Editing a nanobody against Hin recombinational enhancer-binding protein

The target, Hin recombinational enhancer-binding protein from Moraxellaceae: MSITPANADPTAVTQTTAAPNPASAHHAFHADLPSLSEHVAIVVQQYLDTLGDEPASDLYALMLSQLEQPLLQVLLAHTRGNQSQVAAMLGINRGTLRKKLKMYGLLK

The starting nanobody, numbered sequentially along its chain: EVQLQASGGGLVQAGGSLRLSCAASRSLYSFDIMGWYRQAPGKQRELVASIPSGGVTFYPDSVKGRFAISRDNAENTVYLQMNSLKPEDTAVYYCNTDDRNDRDFWGQGTQVTVSS

Predicted complex (target, then binder):
């Protein structure tokens, strides 16, 4: 798995509005936590900064894997391994979920 | 029926290299995800490399940078190049494929032993 150079501390940033995004706010420290989209922008910009003049390659796959692997791991733990429930929560079909789990070594 | 024939295991000193091969009885284009797994004594089988039909490979952190999976579609063969081997890499290595119907096919294991 690739490691980004991003230093993302979700507790250290200020909110851009007085009303945080309700979907992401239930388990976060309020006013100082950036949104998921703000974290992605920070991480991607930091990655591009470390490349200097080198061209980026496979950035989409890199970022997607950084998102998907922890997302799947958290949902598997939350559902105690119930793949049908994970698929329903993600809004994807069971077959698509199975392929993603297999790709990341999360399928037994 | 799909047959997978894994080979290339053996005894190697720490820091050494090995290349495992997995010959498939059918075109590699018939599979969705191909991978290498390993199982050490007393441990659960774990993925060490996967290559989906789109060609973007995945490695767990334990082997990333040391192992490389590749395929040769003309020879219907999947490879695992293992470099900078460590004693903790000692295991039976298995190749695995699935098809578009989520049917898994497993090869016979090949033993890799890394001496200190």
């Amino acid at each position: 798995m690739s490691i980004t150079p991003a230093n993302a501390d979700p507790t250290a940033v200020t909110q851009t509005t007085a009303a945080p995004n309700p979907a992401s706010a239930h388990h976060a420290f309020h006013a100082d936590l950036p949104s998921l989209s703000e974290h992605v922008a920070i991480v991607v910009q930091q990655y591009l900064d470390t490349l200097g003049d080198e061209p980026a390659s496979d950035l989409y796959a890199l970022m997607l894997s950084q998102l998907e692997q922890p997302l799947l791991q958290v949902l598997l733990a939350h559902t105690r391994g119930n793949q049908s429930q994970v698929a329903a929560m993600l809004g994807i079909n069971r077959g698509t979920l199975r392929k993603k789990l297999k790709m990341y070594g999360l399928l037994k | 029926e799909v047959q997978l024939q894994a080979s290339g295991g053996g005894l190697v000193q720490a820091g050494g290299s090995l290349r495992l091969s997995c010959a498939a009885s059918r075109s590699l284009y018939s599979f969705d995800i191909m991978g290498w797994y390993r199982q050490a004594p007393g441990k659960q089988r774990e993925l060490v490399a996967s290559i989906p039909s789109g060609g973007v490979t995945f490695y767990p952190d334990s082997v990333k940078g040391r192992f490389a999976i590749s395929r040769d579609n003309a020879e219907n063969t999947v490879y695992l190049q293992m470099n900078s081997l460590k004693p903790e890499d000692t295991a039976v290595y298995y190749c695995n494929t699935d098809d578009r119907n989520d049917r898994d096919f497993w090869g016979q294991g090949t033993q890799v032993t890394v001496s200190s």

The site on the target spans helical residues from Ala61 to Gln69, a second helical stretch from Arg98 to Tyr104, and the tail that ends at Lys108. All structures and outcomes here came from computer prediction, and none from an assay. Each mutant was built on the best design so far, the template, and compared with it. The starting nanobody could not be placed on the target with confidence.

Mutant 1. D32G+D104E removed an acid from the binder's CDR1 and lengthened one in CDR3, neither with known contacts. The predicted hold on the target was looser. The mutant had no dependable pose to explain why.

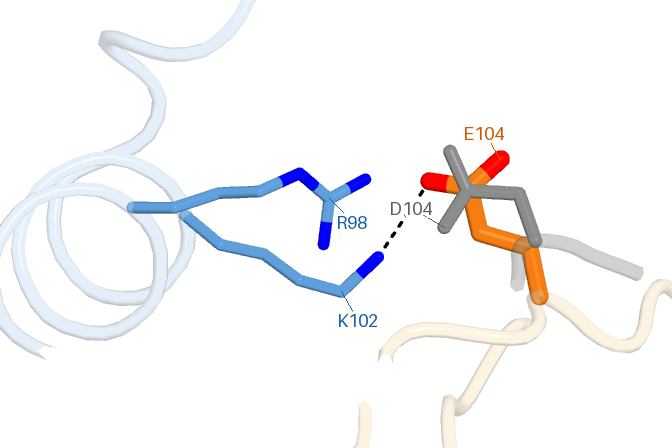
D104E near target Arg98 and Lys102, with the old side chain gray, the new one orange and target residues blue. Dashes in these pictures mark polar contacts in a single prediction; the description keeps to bonds found in a majority of the models.

Mutant 2. D98Q+D102F replaced two CDR3 aspartates whose partners were unknown. The model suggested that this mutant should bind less tightly than the template. Its placement stayed uncertain, though losing two negative charges may have suited a basic site poorly.

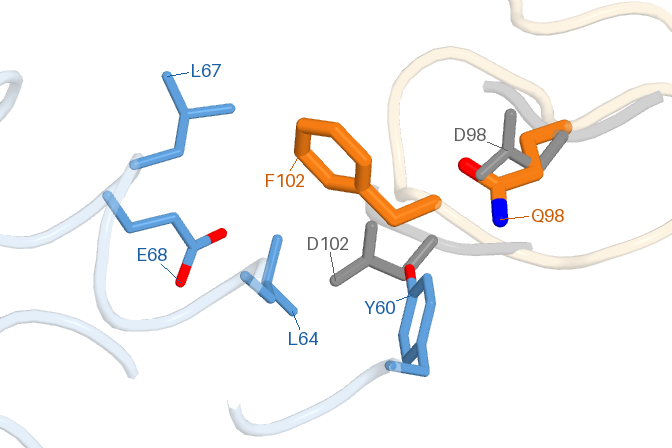
D98Q+D102F with target Tyr60, Leu64, Leu67 and Glu68, the old binder overlaid on the new pose.

Mutant 3. F58L traded a CDR2 aromatic ring, with no established contacts, for a smaller branched side chain. It was expected to weaken binding. No reliable pose emerged, but the result hinted that the ring was useful.

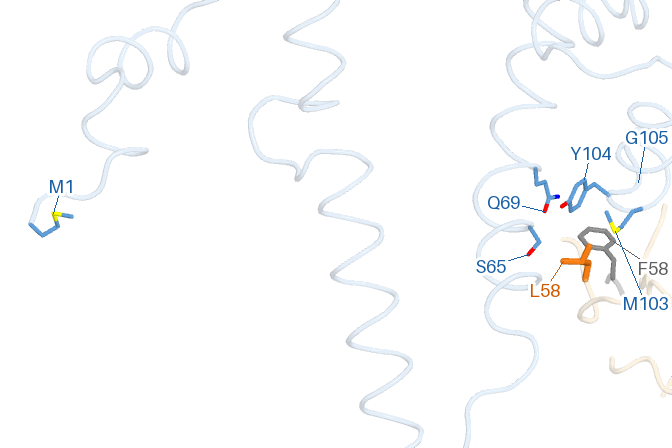
F58L near target Gln69, Met103 and Tyr104.

Mutant 4. F58W+D102G enlarged that ring and stripped a CDR3 side chain, both still without a defined partner. Predicted affinity came out behind the template's. With the pose unresolved, the two effects could not be separated.

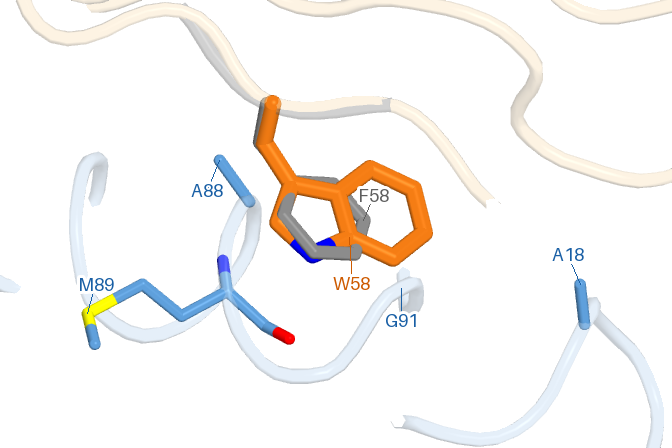
F58W with target Ala88, Met89 and Gly91, the old binder overlaid on the new pose.

Mutant 5. Y59S+D104Y took a tyrosine out of CDR2 and put one into CDR3, at positions with no known contacts. The modelled hold was neither tighter nor looser. Placement remained doubtful, and the template was kept.

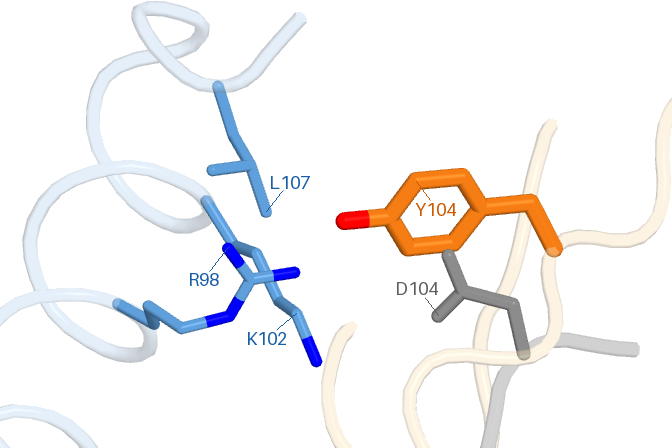
D104Y near target Arg98, Lys102 and Leu107.

Mutant 6. I33A cut a CDR1 isoleucine, whose contacts were undetermined, down to a methyl group. The mutant was predicted to bind less tightly. Lost hydrophobic surface was a possible cause, with no trustworthy structure to confirm it.

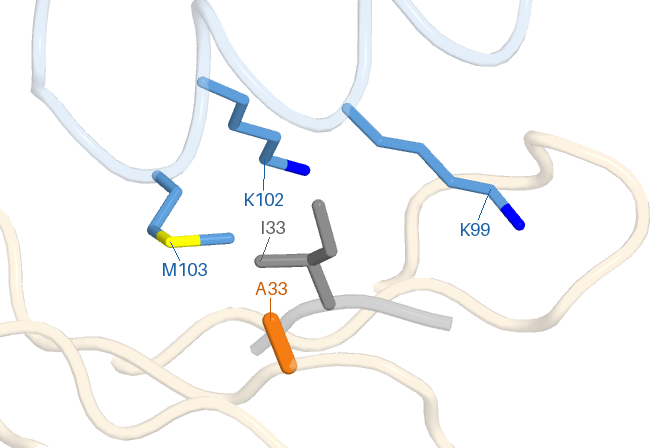
I33A beside target Lys99, Lys102 and Met103.

Mutant 7. I33Y put a large aromatic group at the same position. It was expected to weaken binding, and again gave no clear pose. With both smaller and larger replacements falling short, isoleucine may simply have been a good fit.

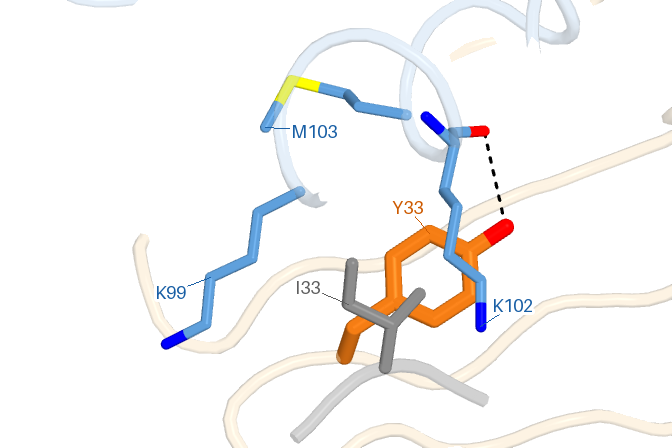
I33Y beside target Lys99, Lys102 and Met103.

Mutant 8. T97N+D98G altered two neighbors in CDR3, neither with an assigned contact. Computed affinity fell behind the template's. Glycine might have made the loop floppier, but the uncertain pose offered no evidence.

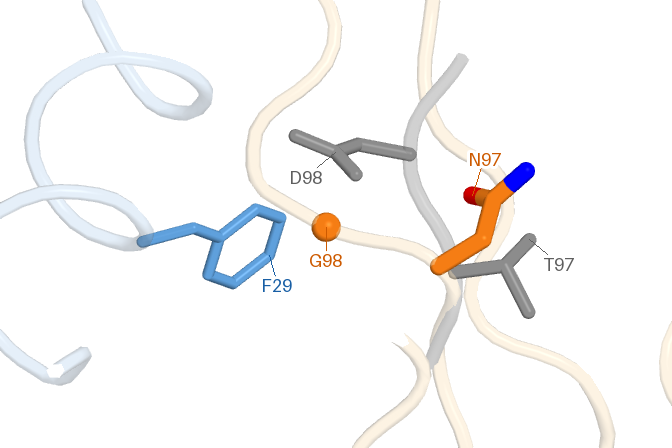
T97N+D98G with target Phe29, the old binder overlaid on the new pose.

Mutant 9. L28I+F58Y shifted a side-chain branch in CDR1 and added a hydroxyl in CDR2, where contacts were still undefined. The predicted hold was looser. The mutant did not settle on the target, leaving the cause open.

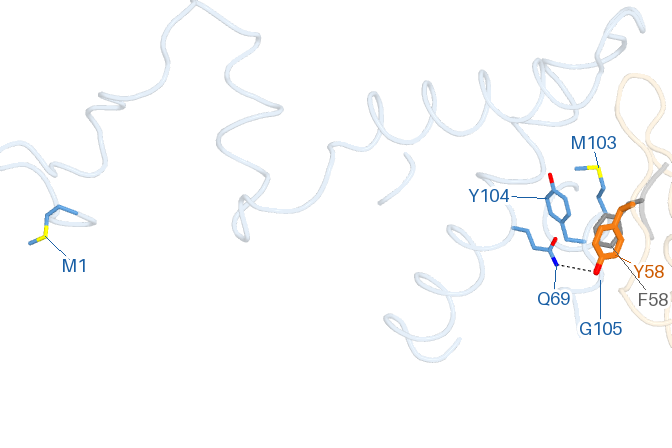
F58Y near target Gln69, Met103 and Tyr104.

Mutant 10. V56T+N96R made a CDR2 residue polar and brought a long, basic side chain into CDR3, replacing residues with no known partners. The model indicated tighter binding, and this became the template. A credible pose now appeared, with the binder's Thr56 against target Ala61 and its Arg96 against target Lys102. That pairing of like charges would normally be unfavorable, although the binder's Asp98, salt-bridged to the same lysine, may have offset it. Neither edit could be credited alone.

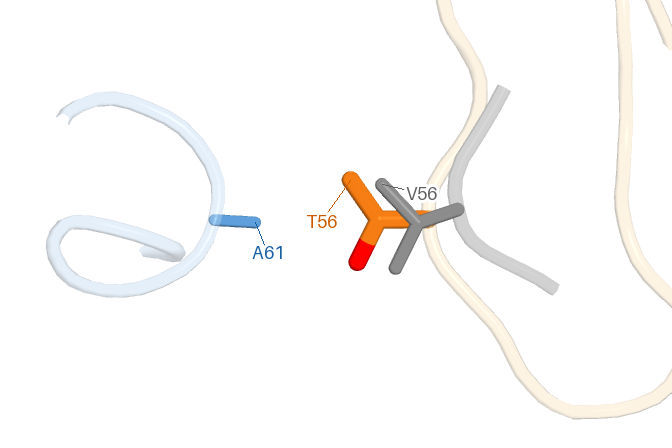
V56T beside target Ala61.

Mutant 11. D99Y replaced a CDR3 aspartate whose backbone hydrogen-bonded to target Lys99. It was expected to weaken binding sharply, and the pose became unreliable. Tyrosine has the same backbone groups, so the contact alone did not explain this. The aspartate may have supported the loop's shape or supplied useful negative charge.

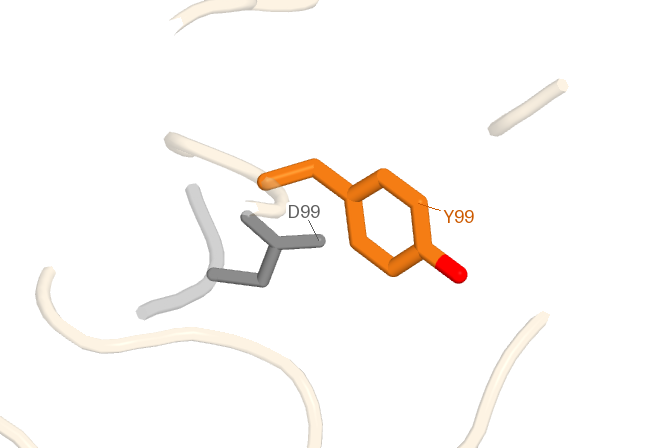
D99Y, with no target residue close enough to draw.

Mutant 12. D32A+F58W changed the binder's Asp32, which lay against target Lys99 and formed a salt bridge with it, and Phe58, which rested on target Gln69, Met103 and Tyr104. Predicted affinity came out far behind, with no dependable pose. Alanine could not keep the salt bridge, and tryptophan may have been too bulky. Either could have been responsible.

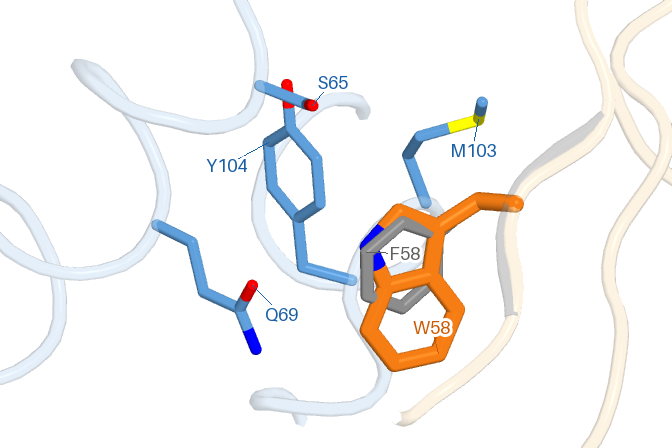
F58W, overlaid on the template's pose, with target Ser65, Gln69, Met103 and Tyr104.

Mutant 13. D98F+D99S removed the binder's Asp98, salt-bridged to target Lys99 and Lys102, along with Asp99 and its acidic side chain. The modelled hold was much looser, and the placement lost its certainty. Dropping two acids beside the lysines may have been costly, though this was also the second setback involving Asp99.

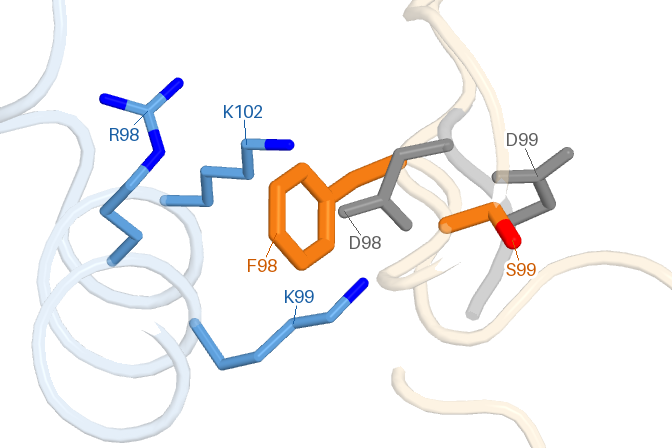
D98F+D99S, overlaid on the template's pose, with target Arg98, Lys99 and Lys102.

Mutant 14. D98W replaced the same salt-bridging aspartate, this time leaving Asp99 alone. The mutant was predicted to bind far more tightly and became the template. Trp98 lay against target Lys102 and Leu107. The binder's Ile33 moved its contact from target Lys99 to Lys102, Arg96 gained a hydrogen bond to the backbone of target Leu107, and Asp32 lost its packing and salt bridge with Lys99. A broad indole covering leucine and the greasy stem of lysine apparently outweighed the lost ion pairs. Mutant 13 may therefore have suffered from its Asp99 edit, or from phenylalanine's smaller ring.

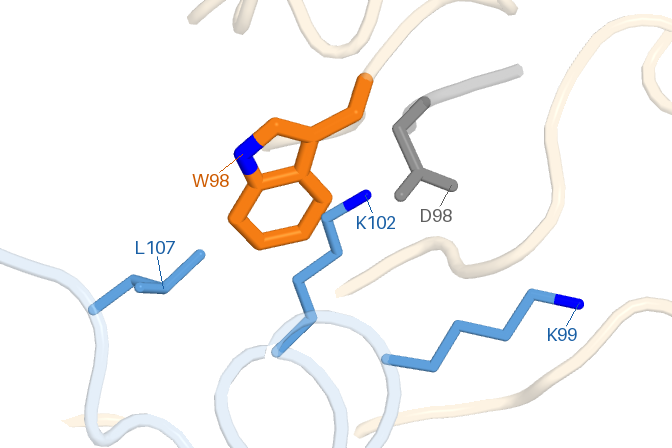
D98W with target Lys99, Lys102 and Leu107.

Mutant 15. R96L+D102Y replaced the binder's Arg96, now hydrogen-bonded to the backbone of target Leu107 and Lys108, and Asp102, salt-bridged to target Arg98 and Lys102. The pair was expected to weaken binding greatly, and no convincing pose survived. Leucine's side chain cannot donate hydrogen bonds and tyrosine carries no charge, so two polar anchors were probably lost together.

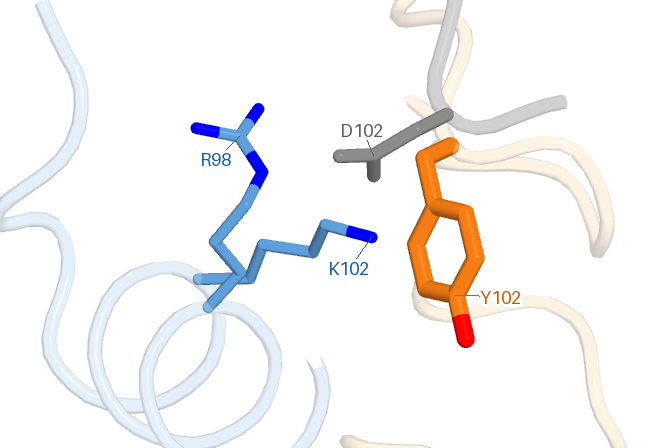
D102Y, overlaid on the template's pose, with target Arg98 and Lys102.

Mutant 16. D32P+F58D changed the binder's Asp32, by now only grazing target Lys99, and Phe58, still seated on target Gln69, Met103 and Tyr104. Computed affinity dropped far behind, and the pose was no longer credible. A short acid was likely a poor match for that largely hydrophobic patch, though proline could also have distorted CDR1.

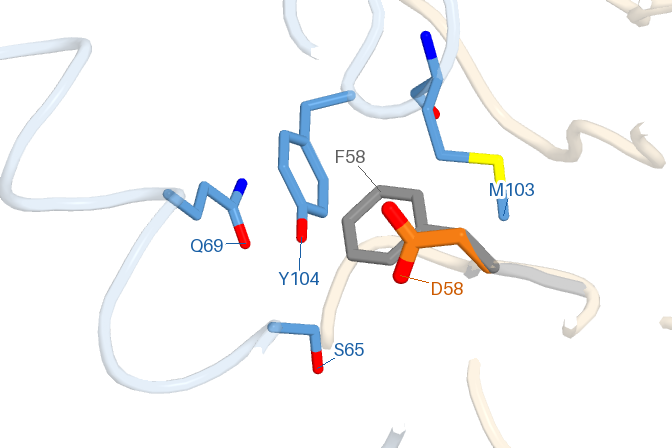
F58D, overlaid on the template's pose, with target Ser65, Gln69, Met103 and Tyr104.

Mutant 17. S50A+R96K edited two binder residues that hydrogen-bonded to the target's backbone: Ser50 in CDR2, which also packed against Met103, and Arg96, which reached Leu107 and Lys108. The predicted hold was much looser, with no reliable placement. Alanine lacks the hydroxyl, and lysine keeps the charge without arginine's spread of hydrogen-bond donors. Either loss may have mattered.

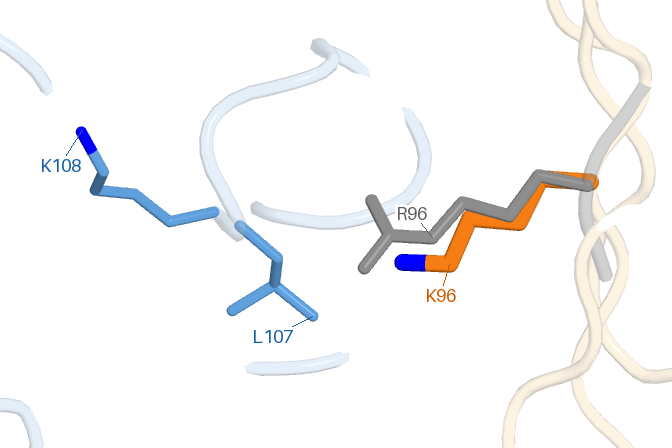
R96K, overlaid on the template's pose, with target Leu107 and Lys108.

Mutant 18. P52L+F58Y changed two CDR2 residues, Pro52 on target Met103 and Phe58 on target Gln69, Met103 and Tyr104. The model suggested that this mutant should bind more tightly, and it became the template. Leu52 stayed on Met103, while Tyr58 kept Met103 and Tyr104 and exchanged Gln69 for Ser65. The binder's Thr56 lost touch with target Ala61. Leucine may have fitted the methionine more snugly, but neither edit was tested alone. F58Y had also appeared in the unsuccessful mutant 9, with a different partner and template.

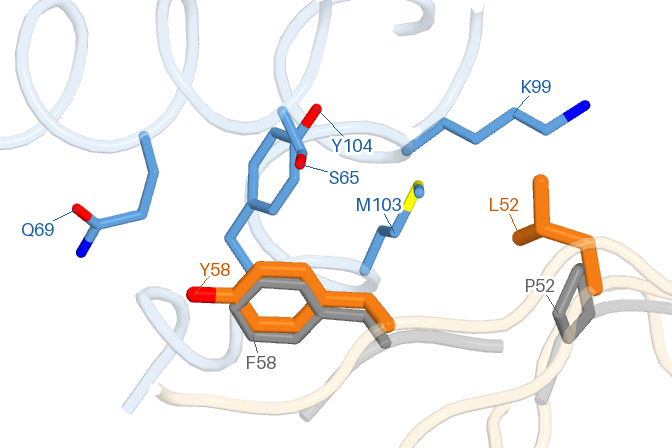
P52L+F58Y with target Ser65, Gln69, Met103 and Tyr104.

Mutant 19. S53E added an acid at a CDR2 position that made no consistent contact with the target. It was expected to leave binding about as it was. Glutamate found no lasting partner either, which probably explained the tie, and the template was kept.

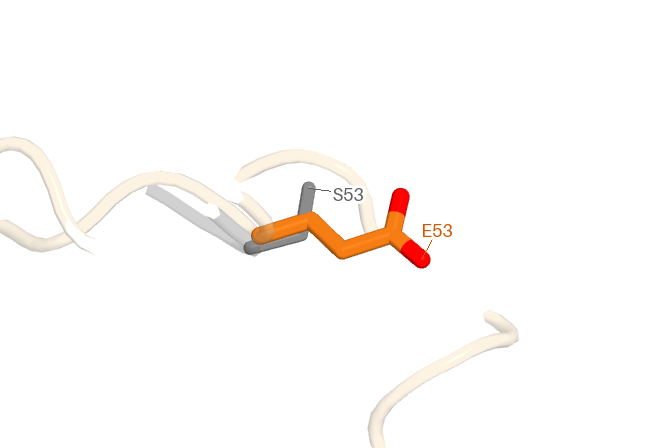
S53E, with no target residue close enough to draw.

The best design was mutant 18, carrying P52L+V56T+N96R+D98W+F58Y. It was predicted to bind far better than the starting nanobody, with moderate confidence in the modelled interface.

Its sequence: EVQLQASGGGLVQAGGSLRLSCAASRSLYSFDIMGWYRQAPGKQRELVASILSGGTTYYPDSVKGRFAISRDNAENTVYLQMNSLKPEDTAVYYCRTWDRNDRDFWGQGTQVTVSS

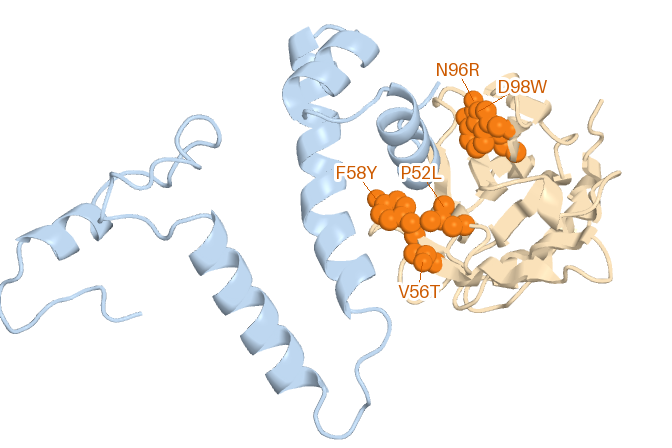
The final complex, with the target pale blue, the binder pale orange and the side chains that differ from the start as orange spheres.

The predictions favored a binder that gripped the target's last helix and tail. Around target Met103 and Tyr104, they favored hydrophobic cover from binder Leu52 and a phenylalanine or tyrosine at 58, with framework Leu47 resting on target Tyr104 and Gly105. Around target Lys102, they favored binder Ile33 and a tryptophan at 98 that also reached target Leu107. The Trp98 edit was the only gain traced to a single change.

The favored polar anchors were binder Ser50 on the backbone of target Met103, Arg96 on the backbone of target Leu107 and Lys108, and Asp102 paired with target Arg98 and Lys102, although these were only ever edited in pairs. The predictions argued against alanine or tyrosine at binder position 33, replacing Asp99, and leucine at 58, with tryptophan and aspartate there also suspect. Extra charge at 53 brought no predicted benefit. Even on this basic site, the model preferred a well-placed aromatic ring at binder position 98 to an acid making two salt bridges.